Student: The target is a ricin B lectin domain-containing protein from Rhizobiaceae.

Target sequence: MTGINKPIALCFAVVTGVGAAFAQDLPKDPVAIKNGASGLCLDISQESQAEGAGVVQSECKDGDSRLWRIEQTDNGYRIVNKNSSLCLDVRGGSRANGTPAIQASCNDTADQLWRIASSGSGNSLANVKSNLCLNVPNSVRRPGIAIVQWPCRTSAGQSWGW

Starting binder: MFSFAEFAKKHPKEAAIVIELYKKYPKDFFDPEGKNLDIDGLIEKHDDELTDEQKSALKEFAEAVLLALA

Predicted complex (target, then binder):
């Protein structure tokens, strides 16, 4: 019974599973999340601890605002800022292209949950509510650029490493 | 507020390239709804037609637009 179930379950997980088969080795400690186009770190504007503060890319310096815990849930991954303890979210829970990413009080809603899949040499982060990917607009390489959601594509600006 | 004139003063070679590319691919500078600049999409669509210099100019333009919105 175990041998038959293992092959079937493994095959099903591979077929269905963004994150089920290949995102199993999550870091235990908070990590920097680096963009594949810019090499910059996912961060919070001005290191704010405020609800609704914008997510930006910044130089990967010491500091807790650029560190994130990646936590698996039944419905996707929660991504929690070390400095604020707030969750990576999309402003207003919007499904629109170009909507800014923000930090917000963690509430387990679909707009704070992310799917992780291999993308280039890193990972894509697709929002469960919108099905859009965390994106550096036009793969710009400057610190301070607001991070947005955008139609998913295989591009370095949507590839994230940790 | 983004100003193309200010961009052209700071980046005259890049601005000339962007003007010529806009004449050639005007719709591809934006997403299908015409609301958001989509330079990554333009480059992806025309990757084998664009030189490295043209791609670099498009990236400089995209950066200038985004910095003006910040």
């Amino acid at each position: 019974m175990t041998g038959i179930n293992k092959p079937i379950a493994l095959c099903f997980a591979v077929v269905t599973g963004v994150g089920a088969a290949f995102a199993q080795d999550l870091p235990k400690d908070p990590v920097a999340i680096k963009n594949g186009a810019s090499g910059l770190c996912l961060d919070i504007s001005q290191e704010s601890q405020a609800e609704g503060a914008g997510v930006v890319q910044s130089e990967c310096k010491d500091g807790d605002s650029r560190l994130w815990r990646i936590e698996q849930t039944d419905n996707g991954y929660r991504i929690v800022n070390k400095n604020s303890s707030l969750c990576l979210d999309v402003r207003g829970g919007s499904r629109a292209n170009g909507t800014p990413a923000i930090q917000a009080s963690c509430n387990d809603t679909a707009d704070q949950l992310w799917r992780i899949a291999s993308s280039g040499s890193g990972n894509s982060l697709a929002n469960v509510k919108s099905n859009l990917c965390l994106n550096v607009p036009n793969s710009v390489r400057r610190p301070g650029i607001a991070i947005v959601q955008w139609p998913c594509r295989t591009s370095a600006g949507q590839s994230w490493g940790w | 507020m983004f100003s193309f004139a200010e961009f052209a003063k700071k980046h005259p070679k890049e601005a000339a390239i962007v003007i010529e590319l806009y004449k050639k691919y005007p719709k591809d500078f934006f997403d299908p709804e015409g609301k958001n600049l989509d330079i990554d999409g333009l480059i992806e669509k025309h990757d084998d037609e664009l030189t490295d210099e043209q791609k670099s100019a498009l990236k400089e333009f995209a950066e200038a637009v985004l910095l003006a919105l910040a």

Tutor: Every structure and binding outcome here is a computed prediction, not a measurement.

Student: Binder Glu63, in helix 4, lies against target Val140 and forms a salt bridge with Arg142. After E63K, how well does this binder bind?

Tutor: Probably far less well, and no reliable pose emerges. Lysine likely turns attraction to the arginine into repulsion. The starting design remains our template.

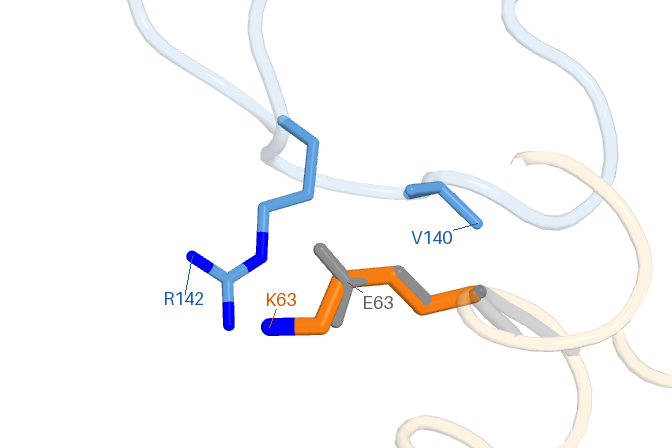
E63K laid onto the earlier pose, with the old side chain gray, the new one orange, and target Val140 and Arg142 blue. Each close-up shows one of several predicted models, with close polar atoms joined by dashes; the text goes by what most predictions agree on, which may be fewer bonds.

Student: Binder Ile39, in helix 3, touches target Asn138 and hydrogen-bonds to it through its own backbone. Which direction does binding move with I39R?

Tutor: Sharply downward in the prediction, with no dependable pose. A long, charged side chain may fit poorly where isoleucine sits.

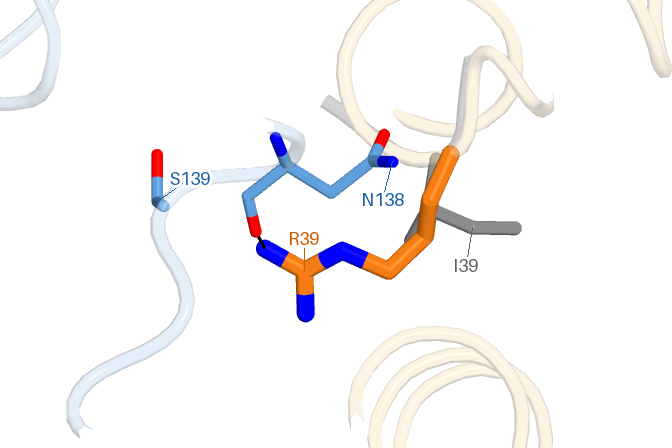
I39R beside target Asn138 and Ser139.

Student: Binder Asp40 rests against target Asn138 and hydrogen-bonds to both it and Ser139. If we swap in D40G, does the binder hold on any differently?

Tutor: Yes, it is predicted to lose much of its hold, and its placement becomes uncertain. Glycine has no side chain to bond with the serine and may also loosen helix 3.

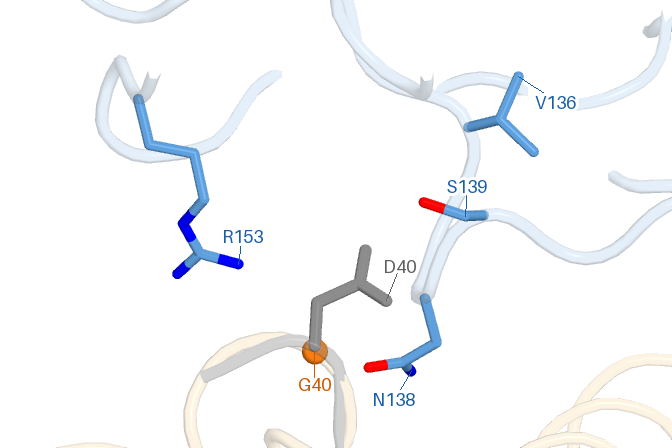
D40G laid onto the earlier pose, near target Asn138, Ser139 and Arg153.

Student: The binder's last residue, Ala70, has no steady target contact. Is binding preserved with A70Q?

Tutor: Preserved and improved, by prediction. Glutamine hydrogen-bonds to the backbone of target Gly144 and Ala146 and leans on Ile145, apparently reaching a loop that alanine cannot. A70Q joins the template.

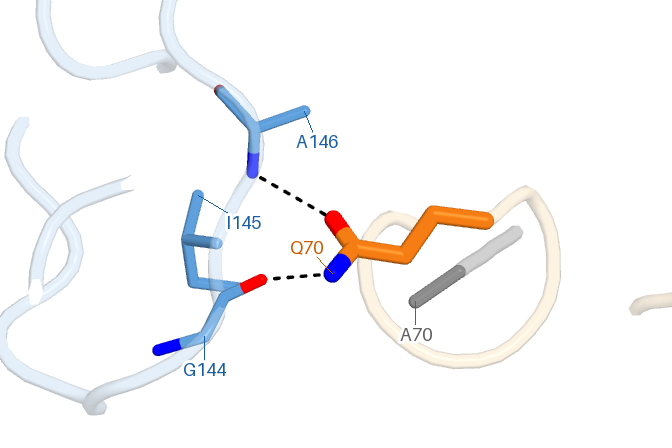
A70Q beside target Gly144, Ile145 and Ala146.

Student: Binder Leu66, in helix 4, sits against target Pro137 and Val140. How well does the design bind after L66E?

Tutor: Probably far better. Glutamate keeps both contacts and adds a hydrogen bond to target Asn138, while binder Gln70 gains contact with target Gly144. Glutamate's carbon stem likely stands in for leucine while its tip finds a polar partner. L66E is carried forward.

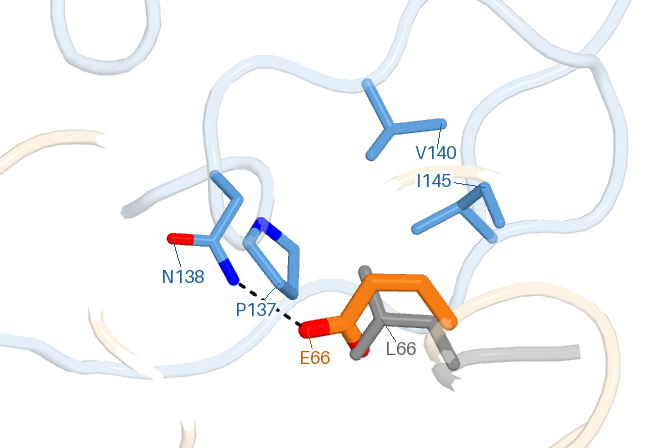
L66E among target Pro137, Asn138, Val140 and Ile145.

Student: Binder Gln70 now touches target Gly144 and Ile145, bonding to the glycine's backbone. Which way does binding move with Q70F?

Tutor: Downward, in the prediction. Phenylalanine touches only target Ala146, and its ring cannot replace the hydrogen bond, which may explain the loss.

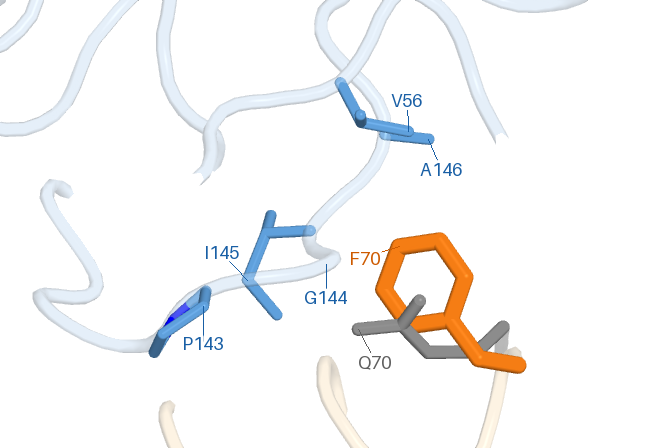
Q70F near target Gly144, Ile145 and Ala146.

Student: Binder Asp40 still bonds to target Asn138 and Ser139. Does D40N change the binder's hold?

Tutor: Yes, the predicted hold is far weaker, with no trustworthy pose. Asparagine is about the same size as aspartate, so this and D40G suggest a need for the charged carboxylate, with its two hydrogen-bond acceptors.

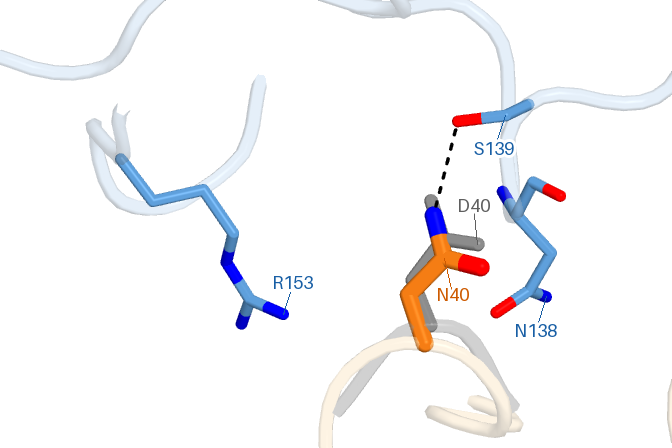
D40N beside target Asn138, Ser139 and Arg153.

Student: Asn36, in a binder loop, rests on Trp150 in a target strand. Is binding preserved with N36F?

Tutor: Yes, and predicted to improve. Phenylalanine keeps that contact and also reaches target Gly98, probably covering more of the surface around the tryptophan. N36F enters the template.

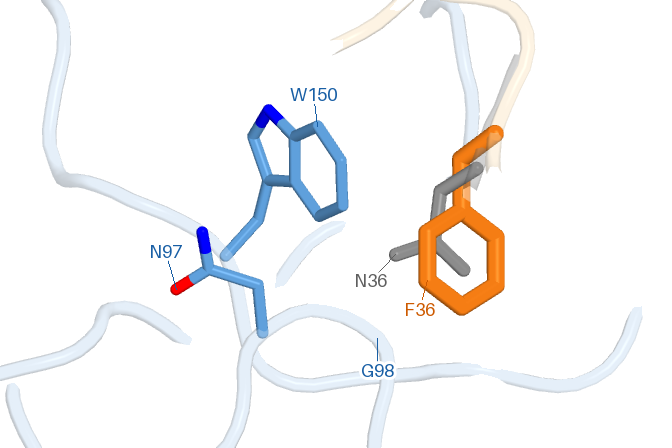
N36F beside target Asn97, Gly98 and Trp150.

Student: With binder Phe36 against target Gly98 and Trp150, how well does F36M bind?

Tutor: Probably about as well. Methionine touches target Trp150 and Asn97, while binder Glu63 loses a hydrogen bond to the backbone of target Arg141. A flexible side chain seems able to cover this patch too, but the template keeps phenylalanine.

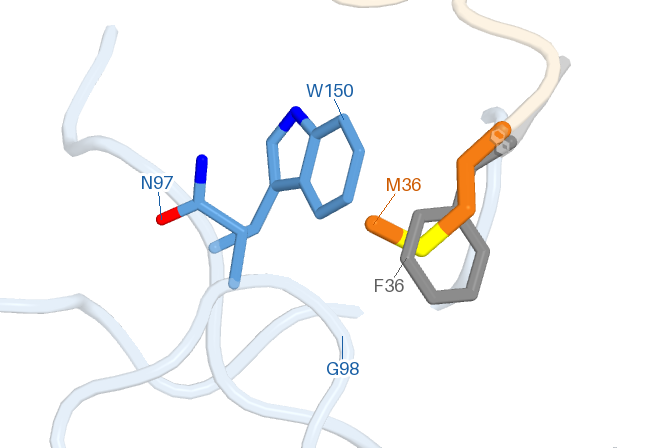
F36M beside target Asn97, Gly98 and Trp150.

Student: Binder Ile39 offers target Asn138 a backbone bond and close packing. Where does binding go with I39Q?

Tutor: Steeply downward, by prediction. The backbone bond survives, but the packing goes. As with arginine, a polar replacement may fail to support this end of helix 3.

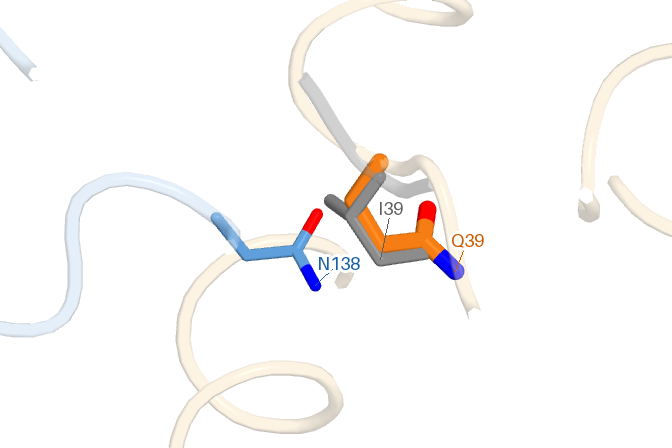
I39Q beside target Asn138.

Student: Asp31, in a binder loop, touches target Trp150. Does D31W hold on any differently?

Tutor: Not really; predicted binding is about the same. The pose shifts, the new ring meets target Trp150 and Pro151, and binder Gln70 bonds to the backbone of target Ala146. These added contacts bring no evident benefit, so aspartate stays.

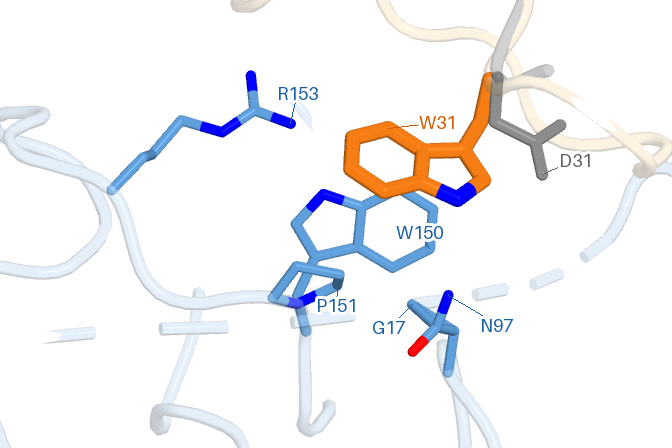
D31W with the old binder laid onto the new pose, near target Trp150 and Pro151.

Student: Binder Glu63 currently touches target Val140, bonds to the backbone of Arg141 and pairs with Arg142. Is binding preserved with E63W?

Tutor: No, it is predicted to fall. Tryptophan lies against all three and bonds to the backbone of target Asn138, while binder Leu67 gains contact with target Ile145. That apparently cannot make up for the lost salt bridge.

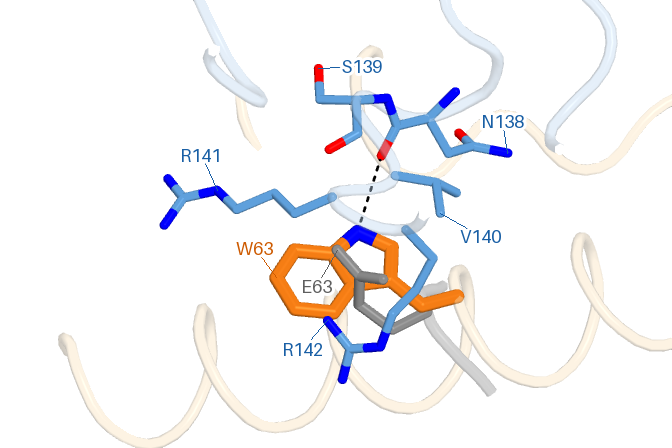
E63W beside target Asn138, Val140, Arg141 and Arg142.

Student: Binder Leu37 bonds through its backbone to target Asn138. How well does the design bind after L37E?

Tutor: Probably less well. The backbone bond remains, so the contacts do not explain the drop.

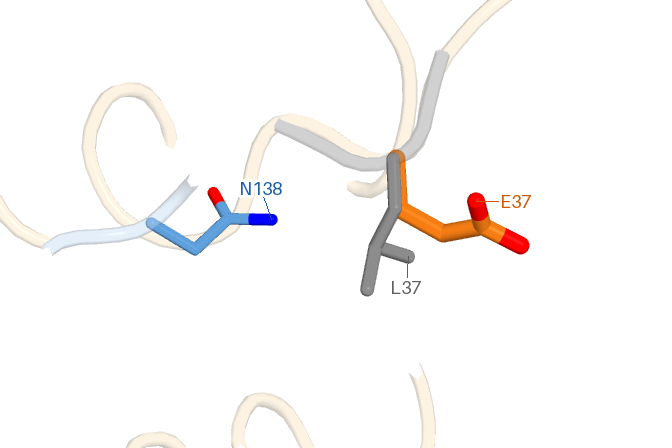
L37E beside target Asn138.

Student: Binder Gly41, in helix 3, only grazes target Arg153. Which direction does G41I take binding?

Tutor: Downward, as modelled. Isoleucine meets that arginine, and binder Asp40 gains a salt bridge to it but loses its backbone bond to target Asn138. Binder Gln70 gains a bond to target Ala146, while binder Glu63 loses one to target Arg141. The added bulk may nudge helix 3 out of position.

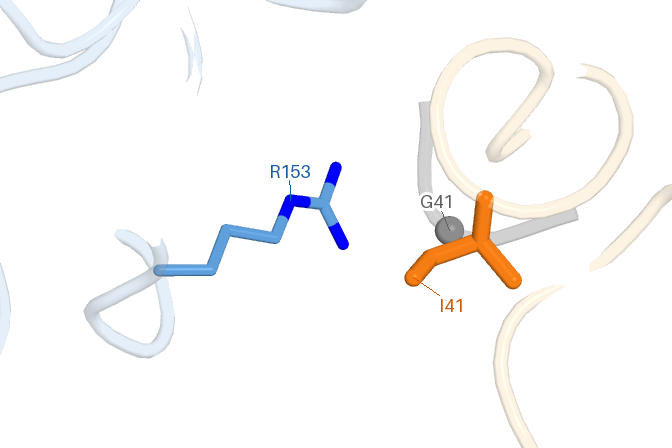
G41I beside target Arg153.

Student: Binder Phe36 still covers target Gly98 and Trp150. If we swap in F36H, does the hold change?

Tutor: Yes, it is predicted to hold on better. Histidine keeps both contacts. Binder Leu67 now meets target Ile145 and binder Gln70 bonds to the backbone of target Ala146, though binder Glu63 loses its bond to target Arg141. Perhaps the smaller, more polar ring covers the patch while letting the binder settle better. F36H goes into the template.

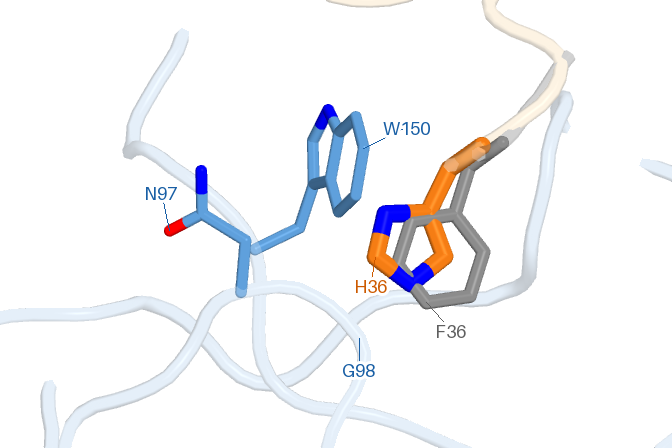
F36H beside target Asn97, Gly98 and Trp150.

Student: In this template, binder Glu63 touches target Val140 and Arg142 and retains its salt bridge. Is binding preserved with E63W here?

Tutor: No, predicted binding is greatly reduced. Tryptophan touches target Val140 and Arg141 but no longer Arg142. Losing the charge pair again seems costly, this time with fewer contacts to compensate.

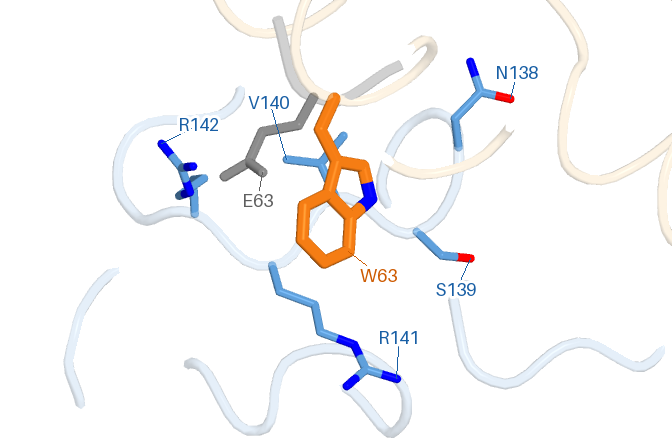
E63W in the His36 binder, beside target Val140, Arg141 and Arg142.

Student: Binder Leu67, in helix 4, lies against target Arg142 and Ile145. How well does L67E bind?

Tutor: Probably less well. The new glutamate pairs with target Arg142, but binder Glu63 loses that same partner, and this position no longer touches target Ile145. The mutation seems merely to move a salt bridge while giving up hydrophobic contact.

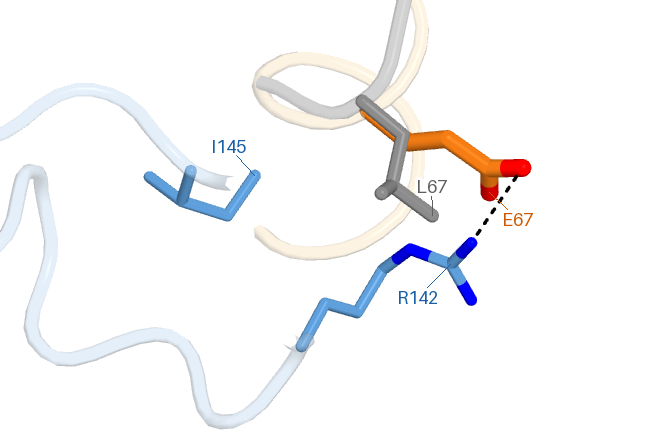
L67E beside target Arg142 and Ile145.

Student: Binder Ile39 now contacts target Asn138 only through its backbone bond. Which way does binding move with I39S?

Tutor: Far downward, in the prediction. Serine keeps that bond and adds another to target Asn138, which binder Leu37 now touches, but binder Asp40 loses its backbone bond there. Isoleucine's hydrophobic bulk probably keeps this stretch in shape.

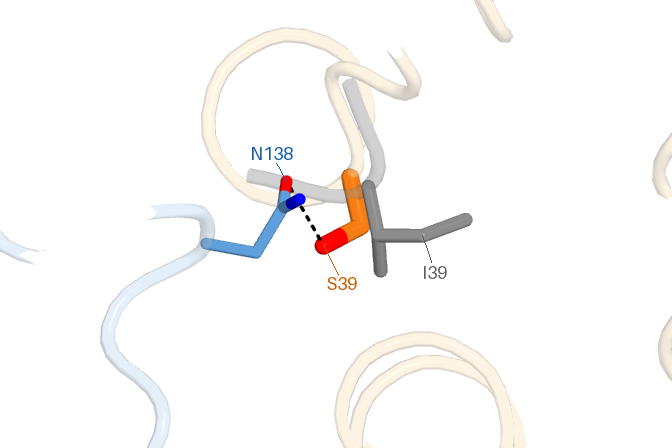
I39S beside target Asn138.

Student: Which design comes out best overall?

Tutor: N36H/L66E/A70Q, which is predicted to bind far better than the start and has a confidently modelled interface.

Its sequence: MFSFAEFAKKHPKEAAIVIELYKKYPKDFFDPEGKHLDIDGLIEKHDDELTDEQKSALKEFAEAVELALQ

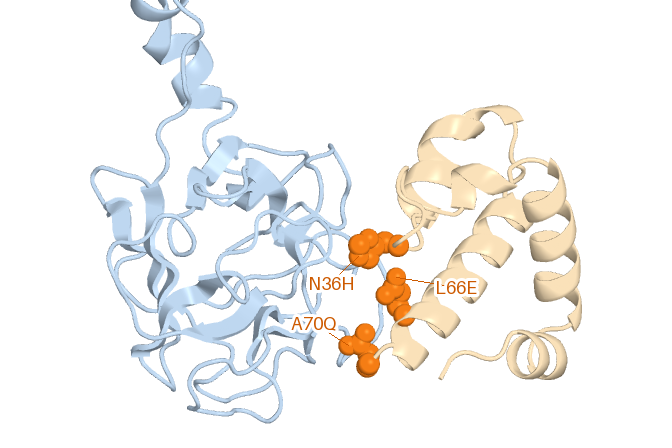
The whole complex, with the target pale blue, the binder pale orange and the N36H/L66E/A70Q side chains as orange spheres.

Student: What does this target want from a binder?

Tutor: The predictions favor a hydrogen-bond network around target Asn138, supplied by the backbones of binder Leu37, Ile39 and Asp40 and by binder Glu66, which also covers target Pro137 and Val140. They favor hydrophobic side chains at binder positions 37 and 39, aspartate at 40 to engage target Ser139, and glycine over isoleucine at 41.

On one flank, they favor binder Glu63 paired with target Arg142, binder Leu67 against target Ile145, and binder Gln70 bonding to the nearby target backbone. On the other, target Trp150 meets binder Asp31, Asp38 and position 36, where histidine does best of the residues tried. Binder Asp38 also pairs with target Arg153, though no mutation tests it.

The changes to avoid are polar replacements at binder position 39, loss of the carboxylate at 40 or 63, glutamate at 37 or 67, and phenylalanine at 70. Here, an extra contact is not expected to help binding when it displaces a central hydrogen bond or salt bridge.